The target is a bacterial adhesin, or possibly one domain of it, with this sequence: MKTKLFCLCILGCLSGTAQAEYYKLTVKKISSNLYATSAGVFIQTKYCYAGSSFEEEAILKYEKYSYDNELIFIESNDKCDVEKVFR

The starting design is a 92-residue minibinder: GLVIREKPPQGKIFDVHSPNFADDLMEEFGRKDADVDSFEDDDNTVYVLVFDDGSRYAAEAPNDTSDPNALLHVYYFDKEWGEMDLYPYRVQ

Modelled complex:
């Protein structure tokens, strides 16, 4: 038995691609484009009119150094571009 | 849940238009050397201060301080508590 299995990973070179992570948290709007969160971070959005001073569930789509981060309000399904997460 | 605990009105009066405002804010809370960021909308300028120990402050400063009822709202979040304090201050 001399046959070595060679795995041809023709598309395996994509395995190191960074992807956004999704964090479920609760948020309160404390100012225009500023949200306090249950994770203890503040989130700055751009041109976002969603949310209220009442606590609500949201998803933060986040990748460090990304320009495509989003805050997604679960009940309304509103999506707002994230300018900065203050970690 | 995310609880915001509002404190009584504070005695200090801030000059929110001062170039030293962020330093004055840090001094009020006995802190120094924040990573400071700010952004403005029509009604308010927001300052966010992040410290190396993970504590965070957000200050909502009114752009128009001619209104005697205008308040600076300072939100403090201690990472270990999971709760946020709100300190109201008068402005000039």
């Amino acid at each position: 038995m001399k046959t070595k299995l060679f795995c041809l990973c023709i598309l395996g070179c994509l395995s190191g691609t960074a992807q956004a992570e999704y964090y479920k948290l609760t948020v309160k709007k404390i100012s225009s484009n500023l949200y306090a969160t249950s994770a203890g971070v503040f989130i700055q959005t751009k041109y976002c009119y969603a949310g209220s001073s009442f606590e609500e569930e949201a998803i933060l789509k986040y990748e460090k150094y990304s320009y495509d981060n989003e805050l997604i309000f679960i009940e309304s399904n509103d999506k707002c571009d994230v300018e900065k997460v203050f970690r | 849940g995310l609880v915001i605990r509002e404190k009584p009105p504070q005695g200090k009066i801030f000059d929110v238009h001062s170039p030293n405002f962020a330093d004055d804010l840090m001094e009020e809370f006995g802190r120094k050397d924040a990573d400071v960021d700010s952004f403005e909308d029509d009604d308010n300028t927001v300052y966010v201060l992040v410290f190396d120990d993970g504590s965070r402050y957000a200050a909502e400063a009114p752009n128009d301080t001619s209104d005697p009822n205008a308040l600076l709202h300072v939100y403090y979040f201690d990472k270990e508590w999971g709760e946020m304090d709100l300190y109201p201050y008068r402005v000039q």

The site is mostly β-strand. It offers hydrophobic surface at target I30, L34, A36, F42 and F86, a polar patch at S31, S32 and N33, and positive charges at K28, K84 and R87. All structures and outcomes here are computed predictions, unverified by measurement. Each variant is made from and compared with the reference, the best design so far.

D41→E lengthens an acidic side chain on binder strand 1, where the aspartate hydrogen-bonds to target S32. Predicted affinity goes down sharply. The variant cannot be placed reliably on the target, so there are no contacts to explain the drop. The starting design remains the reference.

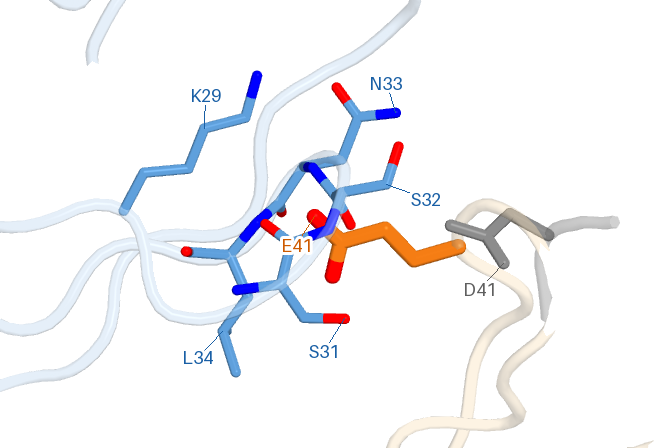
D41→E laid onto the starting design's pose, with the old side chain gray, the new one orange, and target K29, S31, S32, N33 and L34 blue. Here and below, any dashes link polar atoms that lie close in one sampled model; the text goes by what most predictions agree on, which may be fewer bonds.

I4→Y puts an aromatic ring at a binder loop position that rests against target K28. In terms of predicted binding, this is a large step backward. No dependable bound structure emerges, so the idea that tyrosine is too bulky beside the lysine is only a guess. I4 stays.

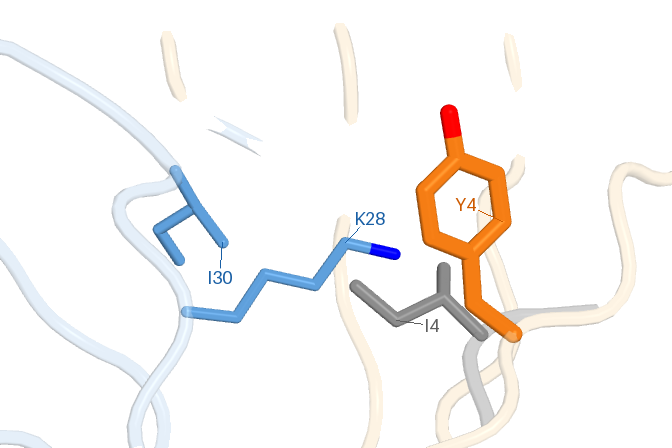
Binder I4→Y with target K28 and I30.

E60→I, on binder strand 3, replaces a glutamate that touches and hydrogen-bonds to target S31. The computed binding call is a gain. Isoleucine gives up the hydrogen bond and lies against both I30 and S31, suggesting that this partly hydrophobic spot suits a hydrocarbon better than a charge. Elsewhere, binder L2 adds contacts with target T26 and V27, and binder Y75 with target F42, while binder D41 loses its bond to target S32. The mutation is carried forward.

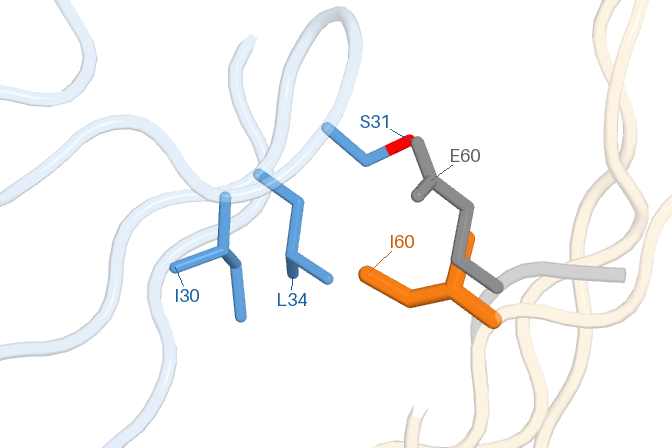
Binder E60→I with target I30, S31 and L34.

W81→T swaps a large aromatic for a small polar residue in a binder loop that has no steady contact with the target. Predicted affinity goes up. Threonine makes no lasting contact either, so the interface does not explain the gain, and an effect on the binder's own conformation is one possibility. T81 joins I60 in the reference.

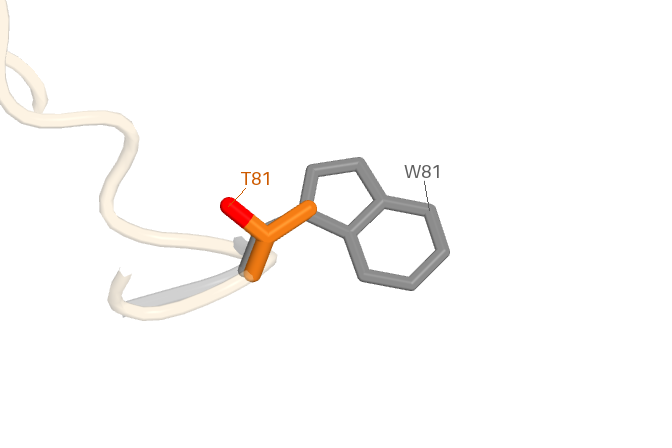
Binder W81→T, with no target residue close enough to draw.

D41→S shortens and neutralizes the binder aspartate, which in this reference simply touches target S32. For modelled binding, it is neither a gain nor a loss. Serine keeps that contact and hydrogen-bonds to target S31 and the S32 backbone. These bonds may only repay the cost of taking polar groups out of water. D41 is retained.

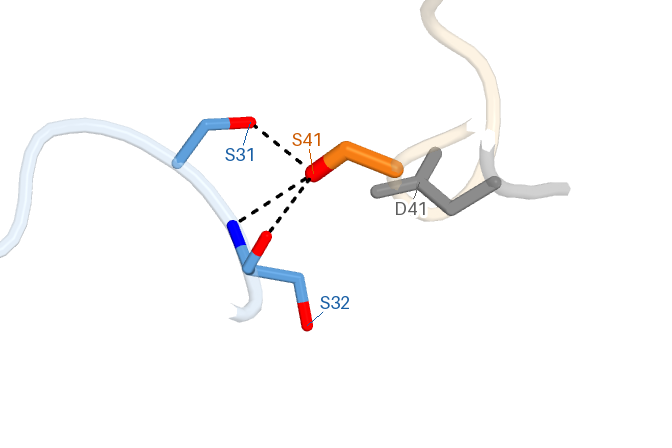
Binder D41→S with target S31 and S32.

F77→S removes a ring on binder strand 4 that lies over target G40. The computed call is no change. Serine hydrogen-bonds to the G40 backbone and touches target G40 and F42, while binder L2 loses its backbone bond to target E55. Glycine leaves the main chain accessible, so a hydroxyl can plausibly stand in for a ring here. The reference keeps F77.

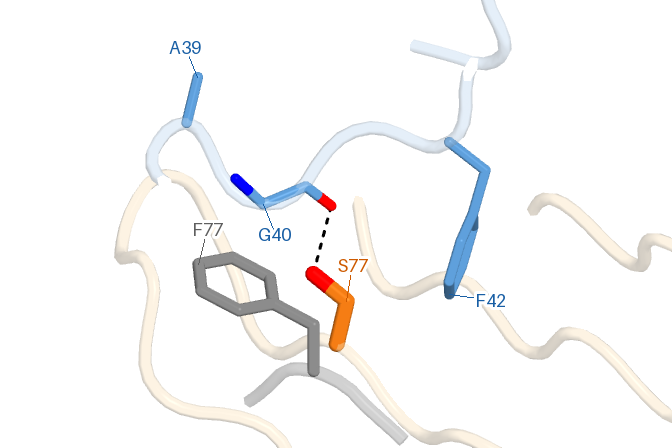
Binder F77→S with target A39, G40 and F42.

D41→L replaces the binder aspartate beside target S32 with a hydrophobic residue of similar shape. Predicted affinity goes down. Leucine still touches S32, but binder F39 loses contact with target L34, and binder R56 no longer lies against target G40. A side chain unable to hydrogen-bond is probably a poor partner for this polar loop, and the mutation is dropped.

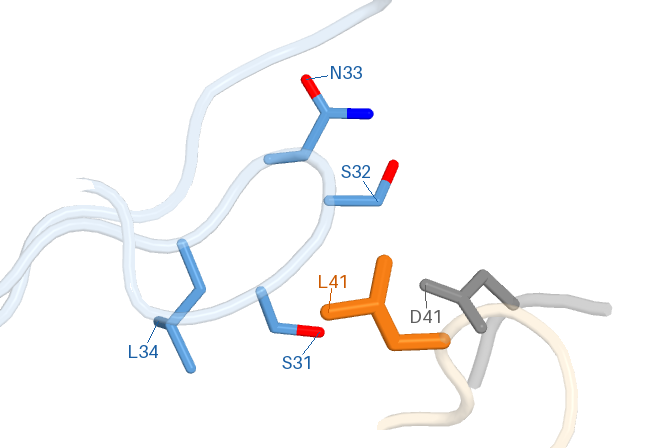
Binder D41→L with target S31, S32, N33 and L34.

I60→F enlarges the binder residue that sits against target I30 and S31. In terms of expected binding, it is a step backward from the reference. The ring keeps both contacts and also reaches target L34, so touching more of the target is not enough. A rigid aromatic may fit this spot less comfortably than an aliphatic chain. I60 stays.

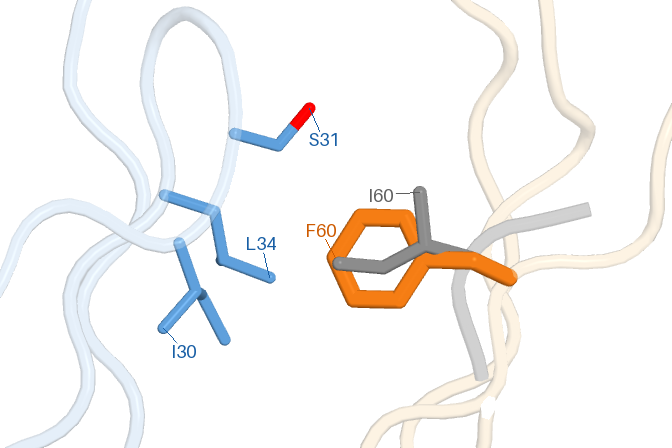
Binder I60→F with target I30, S31 and L34.

D37→M, on binder strand 1, replaces an aspartate that forms a salt bridge with target K84 and touches target F86. The predicted binding call is no change. Methionine loses the bridge and keeps the F86 contact. Either the ion pair is worth little, as is common near solvent, or a more hydrophobic neighbor for the ring makes up for it. D37 is kept.

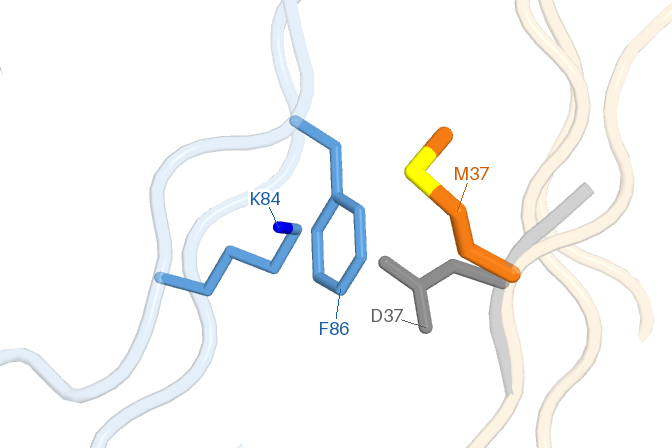
Binder D37→M with target K84 and F86.

D24→E adds a methylene to a residue in binder helix 1 that makes no sustained contact with the target. Predicted affinity stays the same. Glutamate does not engage the target either, and preserving the charge away from the interface probably disturbs little. The reference is unchanged.

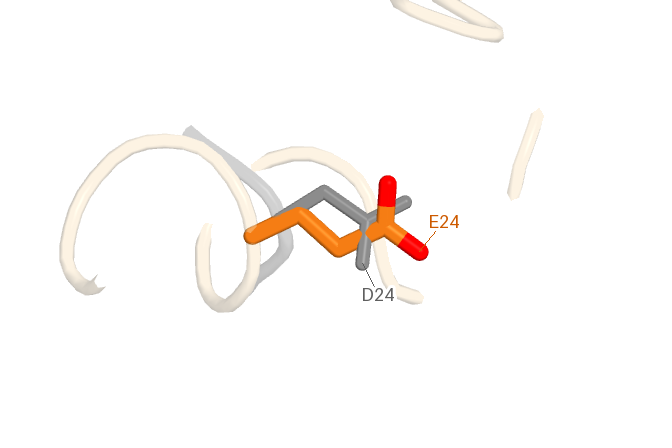
Binder D24→E, with no target residue near enough to show.

D41→R puts a long, positive side chain in place of the binder aspartate touching target S32. Modelled binding takes a step backward. Arginine hydrogen-bonds to target S31 and the S32 backbone, while binder R56 stops resting on target G40. Serine makes the same bonds without penalty, which points to arginine's size or charge as the likely cost. D41 stays.

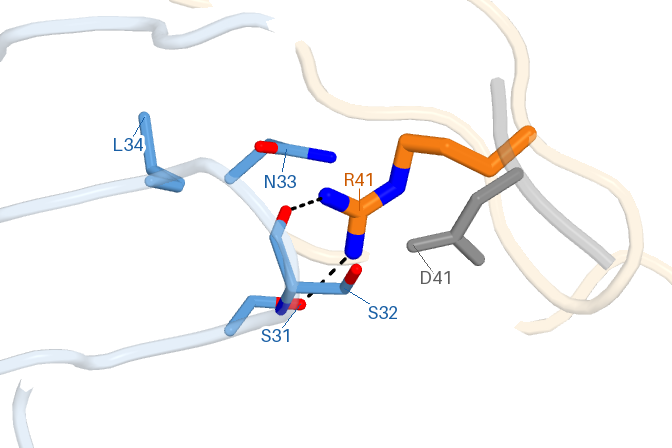
Binder D41→R with target S31, S32, N33 and L34.

Y75→G removes the side chain from a residue on binder strand 4 that contacts target I30 and F42. The computed call is a large loss. Glycine has no stable contact with the target, and binder L2 and M84 lose touch with target T26 and A36, respectively. The ring probably provides important cover for the hydrophobic surface, and glycine may also loosen the strand. Y75 is retained.

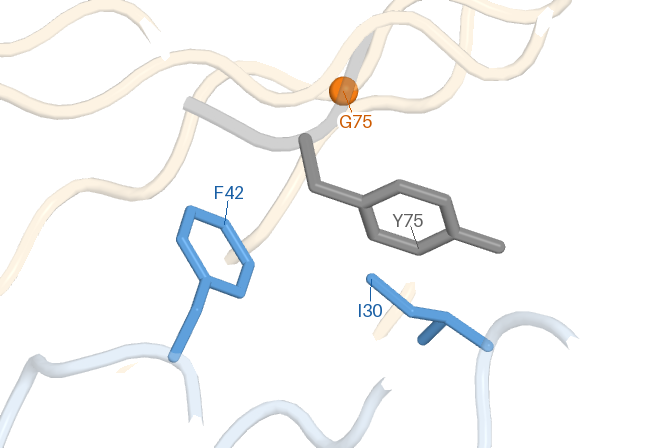
Binder Y75→G with target I30 and F42.

Y57→L, on binder strand 3, replaces a tyrosine that only grazes target F42. Predicted affinity goes up. Leucine is just as marginal a contact, but binder D41 gains a hydrogen bond to target N33, and binder R56 no longer leans on target G40. The benefit looks indirect, perhaps from a change in how the binder's sheet settles on the site. L57 is carried forward with I60 and T81.

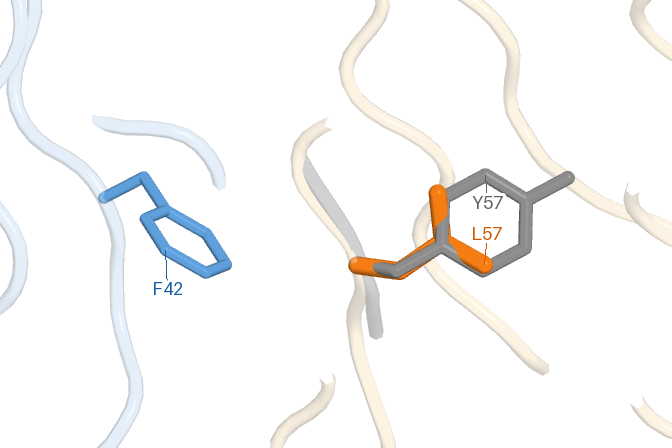
Binder Y57→L with target F42.

I60→L moves the branch point of a binder side chain that now only brushes target I30, S31 and L34. In predicted binding, it is neither a gain nor a loss. Leucine makes the same faint contacts, suggesting that either medium-sized aliphatic residue serves here. The reference keeps I60.

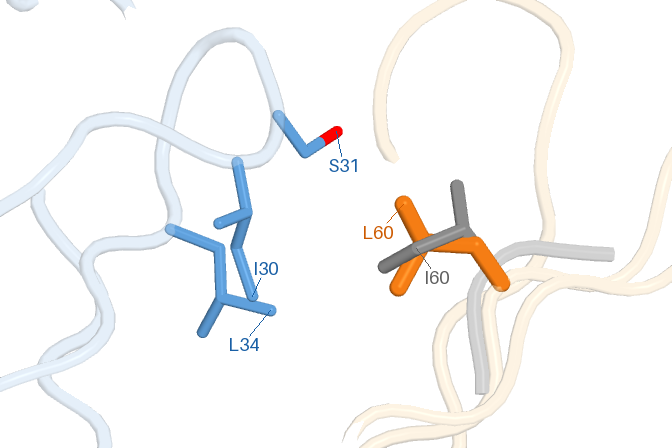
Binder I60→L with target I30, S31 and L34.

M84→L, on binder strand 5, replaces a methionine nestled against target A36 and F42. The modelled binding call is no change. The shorter leucine hardly reaches either, and binder R56 switches its hydrogen bond from the backbone of target F86 to that of G40. Close packing here seems dispensable, or is offset by that rearrangement. M84 stays.

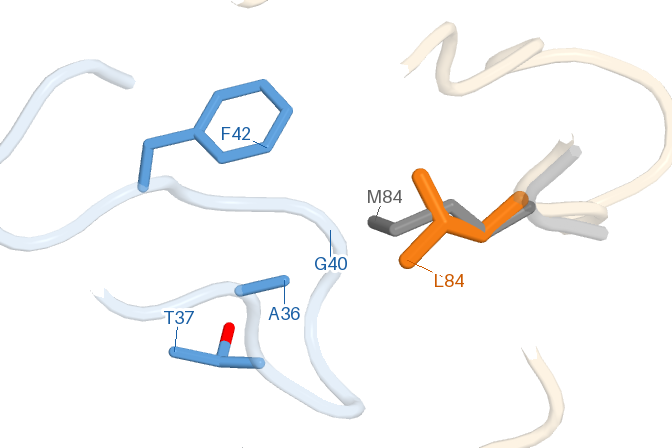
Binder M84→L with target A36, T37, G40 and F42.

R56→F, on binder strand 3, replaces an arginine that lies along target V41, F42 and R87 and hydrogen-bonds to the F86 backbone. Predicted affinity falls steeply. Phenylalanine touches target G40, V41 and F42 but loses R87 and the backbone bond. Binder I4 and F39 also lose contact with target K28 and F86, respectively. Arginine's combination of reach and hydrogen-bond donors probably helps seat the sheet, and R56 is kept.

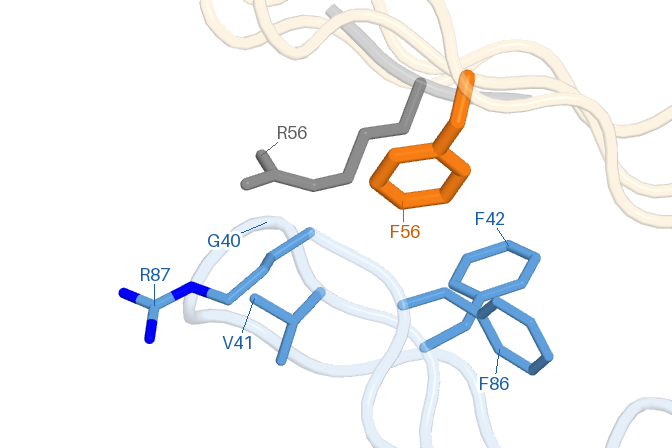
Binder R56→F with target G40, V41, F42, F86 and R87.

D41→H replaces a binder aspartate that by now hydrogen-bonds to target S31 and N33 and to the backbone of S32 and N33. For expected binding, this is a step backward. Histidine keeps only the S32 contact and a bond to N33, and binder R56 loses contact with target R87. The bulkier ring probably cannot match the carboxylate's fit to the loop. D41 remains.

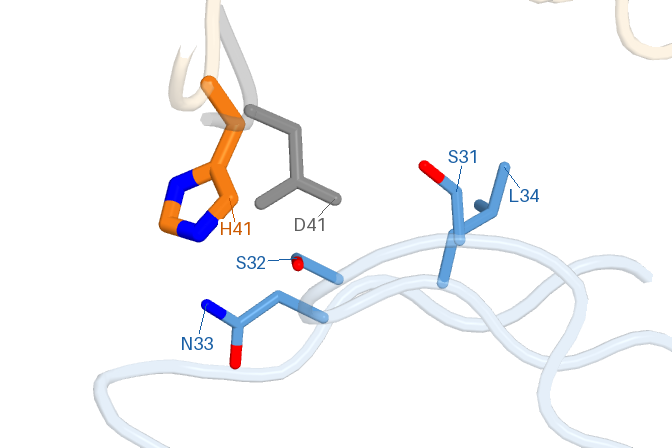
Binder D41→H with target S31, S32, N33 and L34.

D41→E, now made in the reference carrying Y57→L/E60→I/W81→T, lengthens that same aspartate within its bonding network at target S31, S32 and N33. The computed call is no change. Glutamate reproduces the network, presumably because it keeps the carboxylate, and D41 stays. The same mutation is a large predicted loss in the starting design, so tolerance for the extra length appears to depend on the rest of the binder.

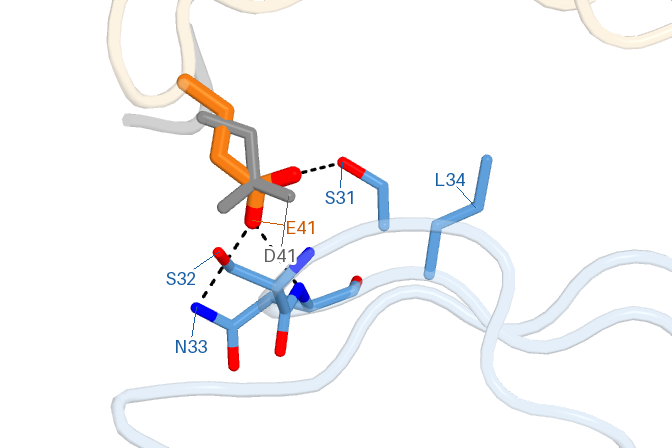
Binder D41→E with target S31, S32, N33 and L34.

The best design overall is Y57→L/E60→I/W81→T, which has a confidently modelled interface and is predicted to bind far better than the start: GLVIREKPPQGKIFDVHSPNFADDLMEEFGRKDADVDSFEDDDNTVYVLVFDDGSRLAAIAPNDTSDPNALLHVYYFDKETGEMDLYPYRVQ

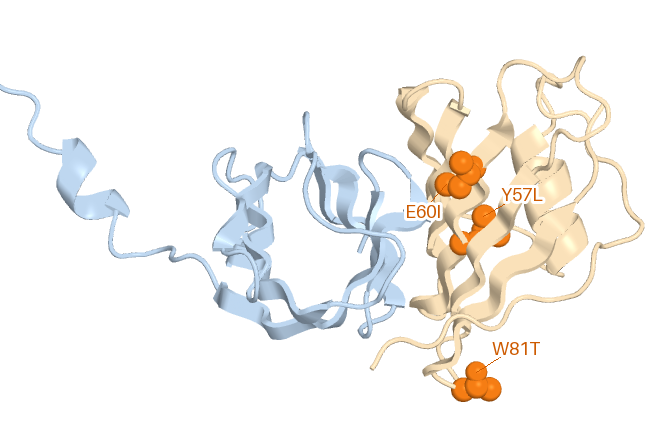
The whole final complex, with the target pale blue, the binder pale orange, and the side chains of Y57→L/E60→I/W81→T as orange spheres.

The predictions favor a binder whose sheet covers the target's hydrophobic strands. The clearest supports are binder Y75, a large ring over target I30 and F42, and binder R56, a long hydrogen-bond donor that crosses target V41 and F42 and reaches the backbone. Isoleucine is strongly preferred to tyrosine at binder position 4, beside target K28. Binder L2 makes backbone bonds to target K28 and E55, binder F39, V48 and V50 gather around target F86, and binder A58 meets target F42, though no variant tests these positions.

Near target I30 and S31, the predictions favor isoleucine or leucine at binder position 60 over glutamate or phenylalanine. The polar patch from target S31 to N33 suits aspartate or serine at binder position 41, with glutamate acceptable only in the improved background. Binder L57 and T81 are favored despite little or no direct contact, while binder positions 37, 77 and 84 each tolerate the substitution tried. For predicted affinity, the changes to avoid in the binder are leucine, arginine or histidine at 41, the tested aromatics at 4, 56 and 60, and removal of the side chain at 75.